# An antibody Fv against a Comamonadaceae DUF4019 protein

Target, a DUF4019 domain-containing protein: MRLFKYFIALMLLISITACNDEDNLNNMKRHVNAFHENYNSGNYEANYKWLTKYSGMTVSLDQYERDFQYIKSKLGDFKESNIQNINFDQTTKDGRKLVRISFDSKFSNGIGKEFFYFGERNEFYRYELFSDNLLR

Starting Fv: VH: EVQLQESGPSLVKPSQTLSLTCSVTGDPIMFDYWSWIRKFPGNKLEYMGYISYWGFELYHPSLKSRISITRDTSKNQYYLQLNSVTTEDTATYYCARYQIPYWGQGTSVTVSS VL: DIVLTQSPATLSVTPGDSVSLSCRASQSISRDLHWYQQKSHESPRLLIKYASTLESGIPSRFSGSGSGTDFTLSINSVETEDFGMYFCQQSLLILYTFGGGTKLEIK

Predicted structure:
Amino acid sequence: MRLFKYFIALMLLISITACNDEDNLNNMKRHVNAFHENYNSGNYEANYKWLTKYSGMTVSLDQYERDFQYIKSKLGDFKESNIQNINFDQTTKDGRKLVRISFDSKFSNGIGKEFFYFGERNEFYRYELFSDNLLR
Amino acid sequence: EVQLQESGPSLVKPSQTLSLTCSVTGDPIMFDYWSWIRKFPGNKLEYMGYISYWGFELYHPSLKSRISITRDTSKNQYYLQLNSVTTEDTATYYCARYQIPYWGQGTSVTVSS
Amino acid sequence: DIVLTQSPATLSVTPGDSVSLSCRASQSISRDLHWYQQKSHESPRLLIKYASTLESGIPSRFSGSGSGTDFTLSINSVETEDFGMYFCQQSLLILYTFGGGTKLEIK
């Protein structure tokens, strides 16, 4: 009887935490989908302007657009991706907590690993891409 | 055909700043990400952090108060700065492309009075 | 924060022996585990990527297996050039971690 009460309380706590994480994760996944739609349509400016002012981005919009034009020339259109990992233990140098979502991604001309970083309120911090197609 | 060469002092005094340079030559591509890895006496490896093409930094939590990784793309150079060093920072330092296997030759750094 | 534990710390063998080196992760890393060899005075060399994929140019006597938390590097019929250090590395988290290494030495 007492163990059952503790189990119920634990399950309720787990459920509450899971719901909050699920809502945030769904919002992050929607942003990732929009990022890929903008990528496919060539609207790199929209993706650049989503970056939080705290992102630490060091290149101009013009350079960012040329960078993504190059990426598009090597990988083609985004087609699909599968989540490999979701990490909640990332922090910035100044202590801000980040969520990193890792993907195995398929493009029309190759594959890549994609990493998206979001703050606790779904602020878009970073996009990282690794692909052999970007190695000549 | 990317080539990596570490350079910097081999001896640094405690409490000073360790500064190392990674020179990248050959035919590097646009989205090479560059990292620093160190190997302690006793063969323990530690991934220190990286800088992305867009200037995003990621650091090992134990180092993030003391470390800075920067770059100069016009020179194809990447830099490690480690502040307030102690004898515990004695190691061989490697620069490496983030997607290993492209490691530099390594440079031995001793922190001693 | 993924700890990789390699065992044994040292493995003494005679050339021609077949050996297995173990790497255990503190949490599941799927197949995001890579194996390196480092000989004296050399930089680490990638042998196996993603648990079981042999890197181009690596002899077929090397093989890898495992997923989740338990991984094995196998060397079938050790040759004299195989002596040195072997490290595992995880890439599940973007901040990579390494195992403590296994020294393969001549008996």

The site spanned a helical face around Asp67 and Ile71, strands carrying Arg100, Lys113, Glu128 and Phe130, and a loop bearing Leu135. Binder residues are prefixed H: or L: and numbered sequentially along each chain; unprefixed residues are the target's. All structures, and all gains or losses in binding, were computed rather than measured. The parent sequence means the best design at the time of each trial.

## CDR-H2

Trial 1 was H:W54F. H:Trp54 lay against Met57, Val59, Asp67, Phe68 and Ile71 and hydrogen-bonded to Thr58 and Asp67. In this binder, the mutation sharply reduced predicted binding. No reliable pose emerged. In this background, the indole's breadth and hydrogen-bond donor may have been needed to seat the loop.

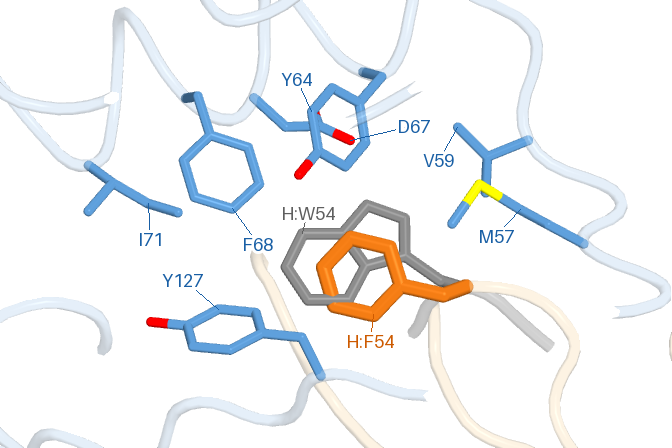
H:W54F near Met57, Asp67, Phe68 and Ile71, with the old side chain gray, the new one orange and target residues blue. In every panel, a dashed line is a polar contact in that particular model; a bond that most other predictions lack is treated as absent in the text.

Trial 2, H:S52L, replaced a serine that grazed Glu128. Against the parent sequence, predicted binding was logged as far worse. The complex could not be modelled with confidence, perhaps because leucine crowded a small space beside a carboxylate.

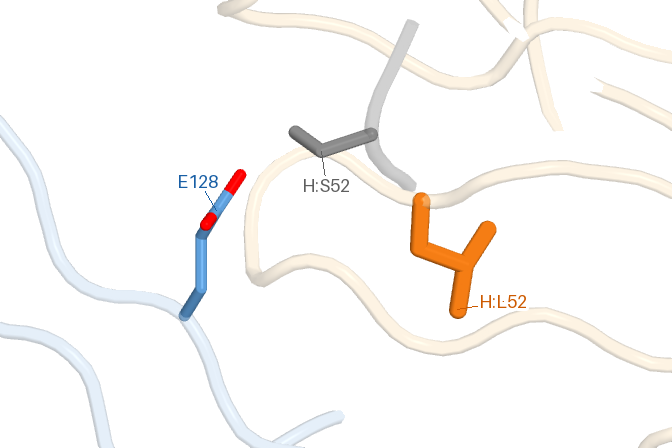
H:S52L beside Glu128.

## CDR-H3 and the light-chain edge

Trial 3 combined H:G55N + H:R97F + H:Q99H. H:Gly55 brushed Gly56 and Thr58, H:Arg97 rested on Leu135, and H:Gln99 on Phe130. With these mutations, binding was expected to stay about level. H:Asn55 hydrogen-bonded to Thr58 and H:His99 stayed on Phe130. H:Phe97 found no stable partner, but H:Tyr98 took up Leu135, which may have compensated.

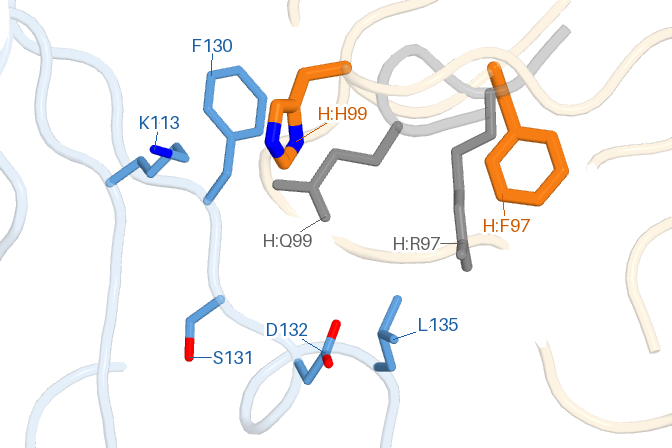
H:Q99H and H:R97F near Phe130 and Leu135.

Trial 4 was L:D32N + L:L93D + L:L95K. L:Asp32 formed a salt bridge with Lys113, while both leucines skimmed Arg100. Introduced together, the mutations were roughly neutral for predicted binding. L:Asn32 hydrogen-bonded to Lys113, suggesting that an uncharged polar partner could serve. L:Asp93 only grazed Arg100, and L:Lys95 made no lasting contact.

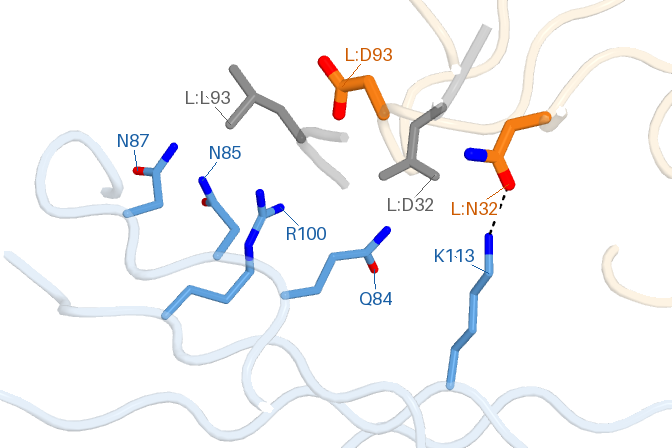
L:L93D and L:D32N near Arg100 and Lys113.

Trial 5 tested H:L58R + L:D32F + L:L95I. H:Leu58 lightly touched Gln90 and Tyr117, L:Asp32 paired with Lys113, and L:Leu95 skimmed Arg100. The set amounted to a large downgrade in modelled binding. It gave no dependable pose. Phenylalanine could offer Lys113 neither a negative charge nor a conventional hydrogen bond, though the other mutations may have contributed.

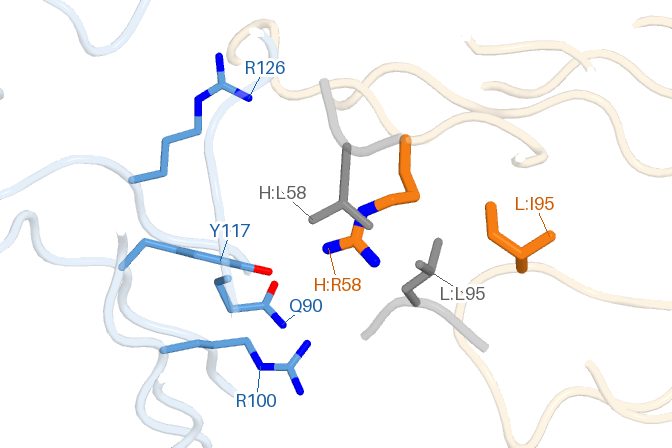
H:L58R and L:L95I near Gln90, Arg100 and Tyr117.

Trial 6 was H:R97K + L:L92N + L:I94S. H:Arg97 contacted Leu135, L:Leu92 brushed Gln84, and L:Ile94 sat against Arg100, Phe115 and Tyr117. The variant showed essentially unchanged predicted binding. H:Lys97 let go of Leu135, L:Asn92 made a backbone hydrogen bond with Arg100, and L:Ser94 hydrogen-bonded to Arg100 and Tyr117. Polar contacts apparently made up for the lost packing.

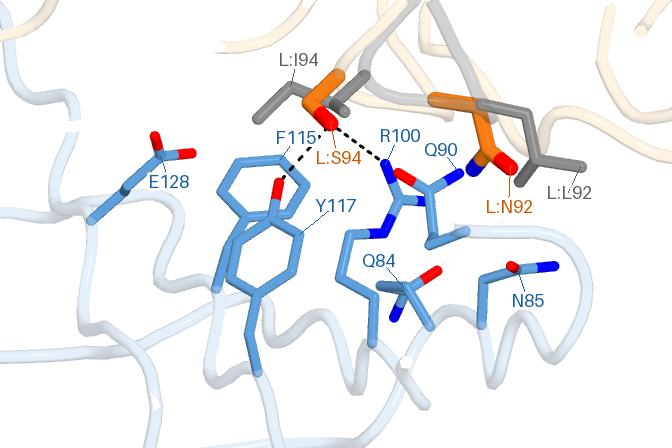
L:I94S and L:L92N near Gln84, Arg100, Phe115 and Tyr117.

## The central aromatics and their surroundings

Trial 7, H:Y33M, changed a tyrosine that hydrogen-bonded to Glu128 and packed against both it and Phe130. The mutation reduced predicted binding. No trustworthy pose remained, plausibly because methionine supplied neither the ring nor the hydroxyl.

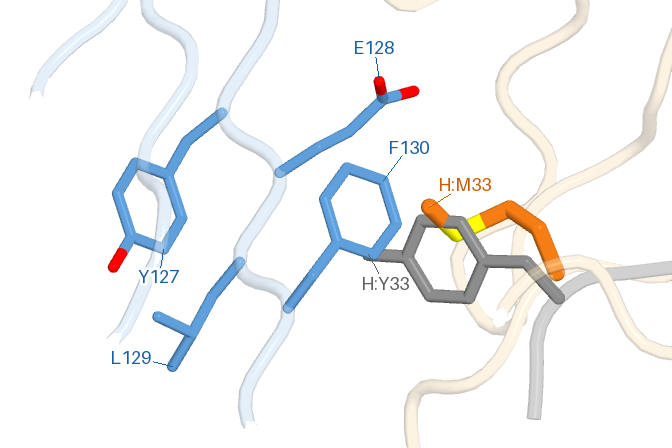
H:Y33M near Glu128 and Phe130.

Trial 8 combined H:W54F + L:L92N + L:L93E. H:Trp54 covered the patch around Met57 and Phe68, L:Leu92 brushed Gln84, and L:Leu93 grazed Asn85 and Arg100. Predicted binding came out far better, and the variant became the parent sequence.

H:Phe54 settled against Phe68 and Tyr127, L:Asn92 grazed Lys113, and L:Glu93 formed a salt bridge with Arg100. Elsewhere, H:Asp27 paired with Arg136 and H:Tyr33 hydrogen-bonded to the Leu129 backbone. Glutamate's extra length may have allowed a pairing that aspartate missed in trial 4. Since H:W54F alone had fared badly and L:L92N had appeared in a neutral set, the gain probably depended on context, and no single mutation could be credited.

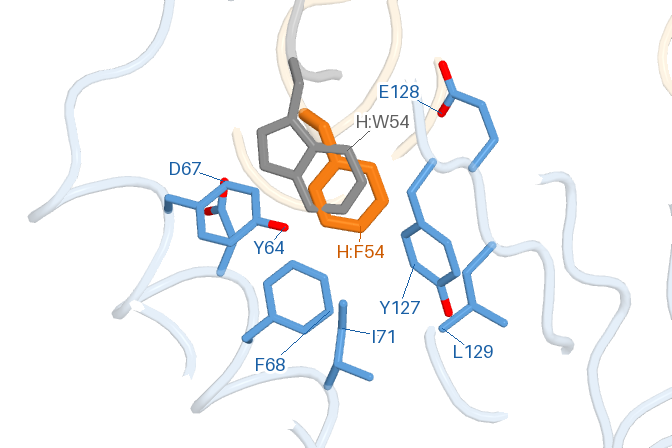
H:W54F near Tyr64, Phe68 and Tyr127.

Trial 9 was H:D27N + H:Y33F + H:S52M. H:Asp27 paired with Arg136, H:Tyr33 hydrogen-bonded to Glu128 and Leu129, and H:Ser52 grazed Glu128. Binding was expected to fall steeply relative to the new parent sequence. The pose was unresolved. Losing a charge, losing a hydroxyl and enlarging H:Ser52 were all plausible causes, the last two echoing trials 7 and 2.

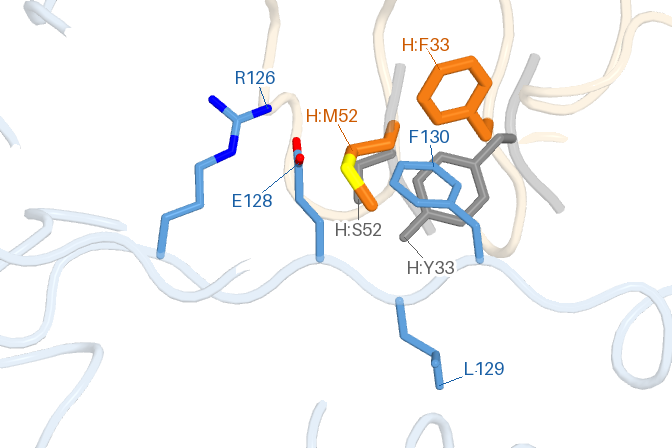
H:Y33F and H:S52M near Glu128, Leu129 and Phe130.

Trial 10 tested H:Y53H + H:L58W + H:Q99R. H:Tyr53 leaned on Ile71, and H:Leu58 brushed Tyr117 and Arg126. H:Gln99 touched Phe130 and Leu135 and hydrogen-bonded to the Ser131 backbone. Together, the mutations were a major setback for predicted binding. H:His53 shifted to Asp67, H:Trp58 merely skimmed Arg126, and H:Arg99 kept Phe130 but approached Lys113. That repulsion may have mattered, as may the loss of H:Tyr33's hydrogen bond to Glu128.

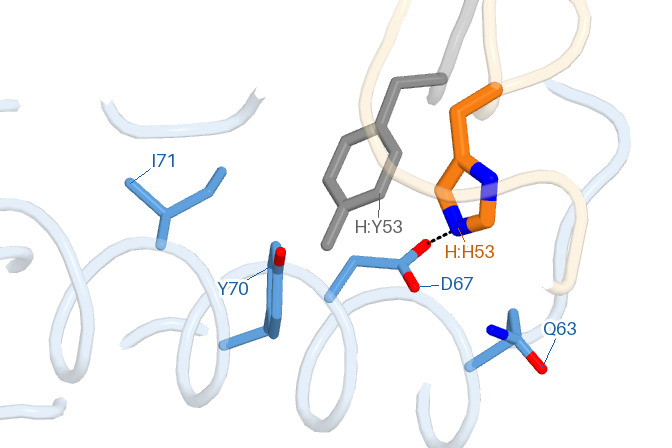
H:Y53H near Asp67 and Ile71.

Trial 11, H:Y98R, replaced a ring lying against Phe130. It proved a large downgrade in computed binding. H:Arg98 still reached Phe130, but the H:Asp27–Arg136 salt bridge and the packing of H:Tyr33 on Leu129 and H:Tyr53 on Ile71 disappeared. A flexible cation probably held the interface in register less well than an aromatic ring.

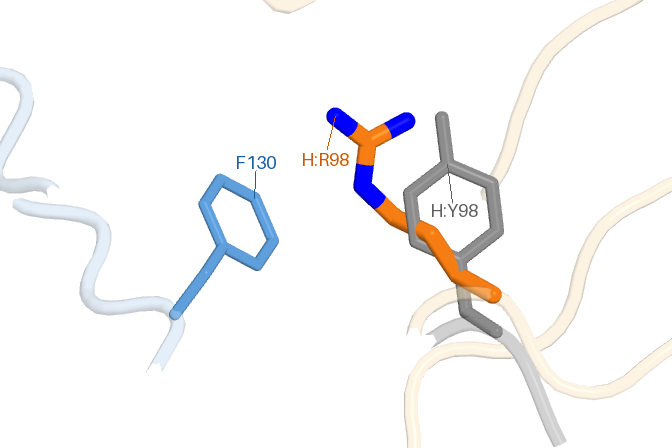
H:Y98R beside Phe130.

Trial 12 was H:Y50R + H:Y53F + L:E93K. The tyrosines contacted Phe130 and Ile71, respectively, and L:Glu93 paired with Arg100. The variant showed much poorer predicted binding. It had no convincing pose. Charge reversal opposite Arg100 was a likely cause, although the tyrosine mutations were not tested separately.

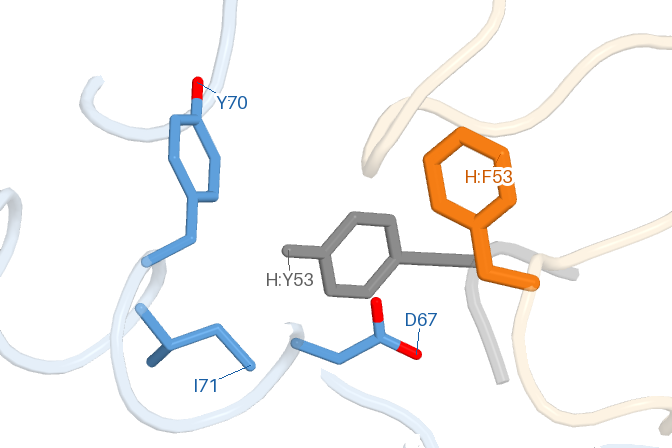
H:Y53F near Asp67, Tyr70 and Ile71, with the variant laid onto the parent sequence's pose.

Trial 13 combined H:F56N + H:Q99R + L:Y96L. H:Phe56 covered Met57, Arg126 and Glu128, H:Gln99 engaged Phe130, Ser131 and Leu135, and L:Tyr96 grazed Phe130. The mutations greatly reduced predicted binding. H:Asn56 gained a hydrogen bond to Glu128 but lost Met57, H:Arg99 retained only Phe130, and L:Leu96 had no persistent contact. One new hydrogen bond apparently could not offset the losses.

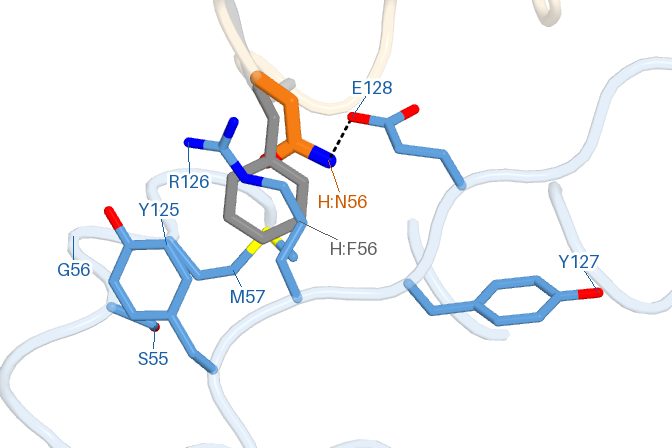
H:F56N near Met57, Arg126 and Glu128.

## The rim near Leu135 and Asp67

Trial 14, H:R97S, shortened the side chain resting on Leu135. Predicted binding was logged as far worse. H:Ser97 made no steady contact, and H:Asp27 lost Arg136. Phenylalanine and lysine had also lost Leu135 in neutral sets on the earlier parent sequence, so that contact alone did not explain the result. A large side chain may have supported the neighbouring loops.

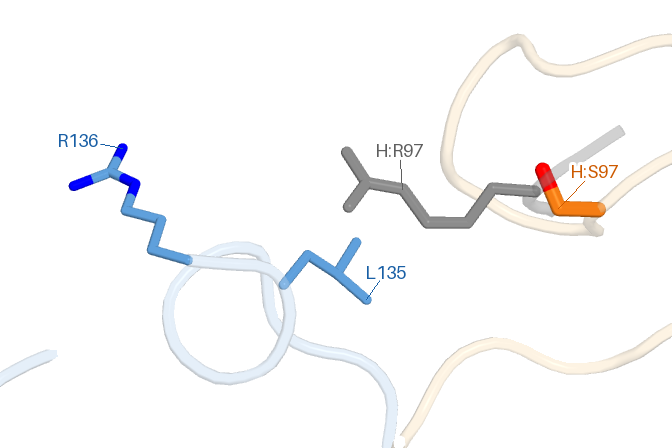
H:R97S near Leu135 and Arg136.

Trial 15, H:M30R, changed a methionine that by then only brushed Gln63 and Asp67. Binding was expected to increase, and the mutation was kept. H:Arg30 lay along Gln63 and formed a salt bridge with Asp67, while H:Glu57 gained one with Arg126. A long cation probably suited this exposed acidic spot better than methionine.

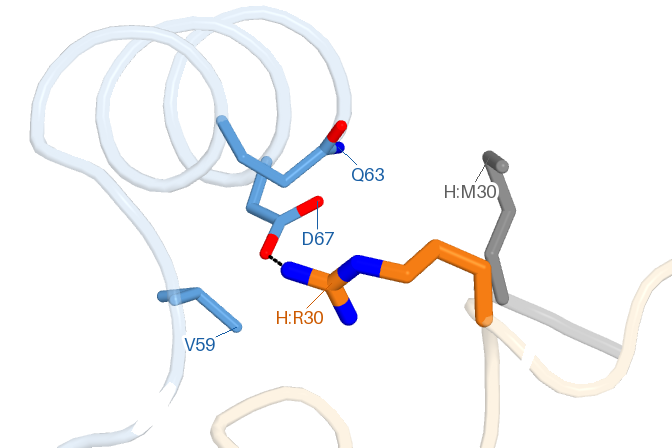
H:M30R near Gln63 and Asp67.

## The interface as a whole

The best design carried H:M30R + H:W54F + L:L92N + L:L93E. It was predicted to bind far better than the starting Fv, with a confidently modelled interface.

Final Fv: VH: EVQLQESGPSLVKPSQTLSLTCSVTGDPIRFDYWSWIRKFPGNKLEYMGYISYFGFELYHPSLKSRISITRDTSKNQYYLQLNSVTTEDTATYYCARYQIPYWGQGTSVTVSS VL: DIVLTQSPATLSVTPGDSVSLSCRASQSISRDLHWYQQKSHESPRLLIKYASTLESGIPSRFSGSGSGTDFTLSINSVETEDFGMYFCQQSNEILYTFGGGTKLEIK

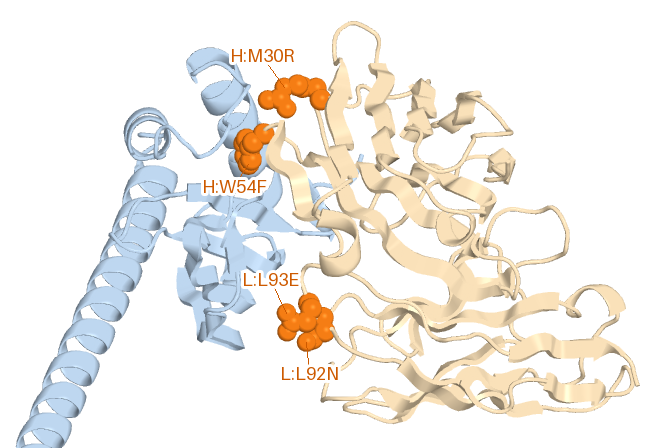
The final complex, with the target pale blue, the binder pale orange and side chains that differ from the start as orange spheres.

The predictions favored an aromatic centre, with H:Tyr33 hydrogen-bonding to Glu128 and Leu129, H:Tyr98 on Phe130 and a small H:Ser52 beside Glu128. H:Tyr50, H:Tyr53 and H:Phe56 added packing, though their roles were never isolated. The Phe68 patch took an aromatic at H:54, with phenylalanine favored only alongside the CDR-L3 mutations.

Around that centre, the models favored complementary partners: arginine at H:30 for Asp67, glutamate at L:93 for Arg100, and aspartate or asparagine at L:32 for Lys113. They argued against bulk at H:52, methionine at H:33, serine at H:97 and arginine at H:98. On evidence from combined mutations only, they also disfavored positive charges at H:99 and L:93, facing Lys113 and Arg100.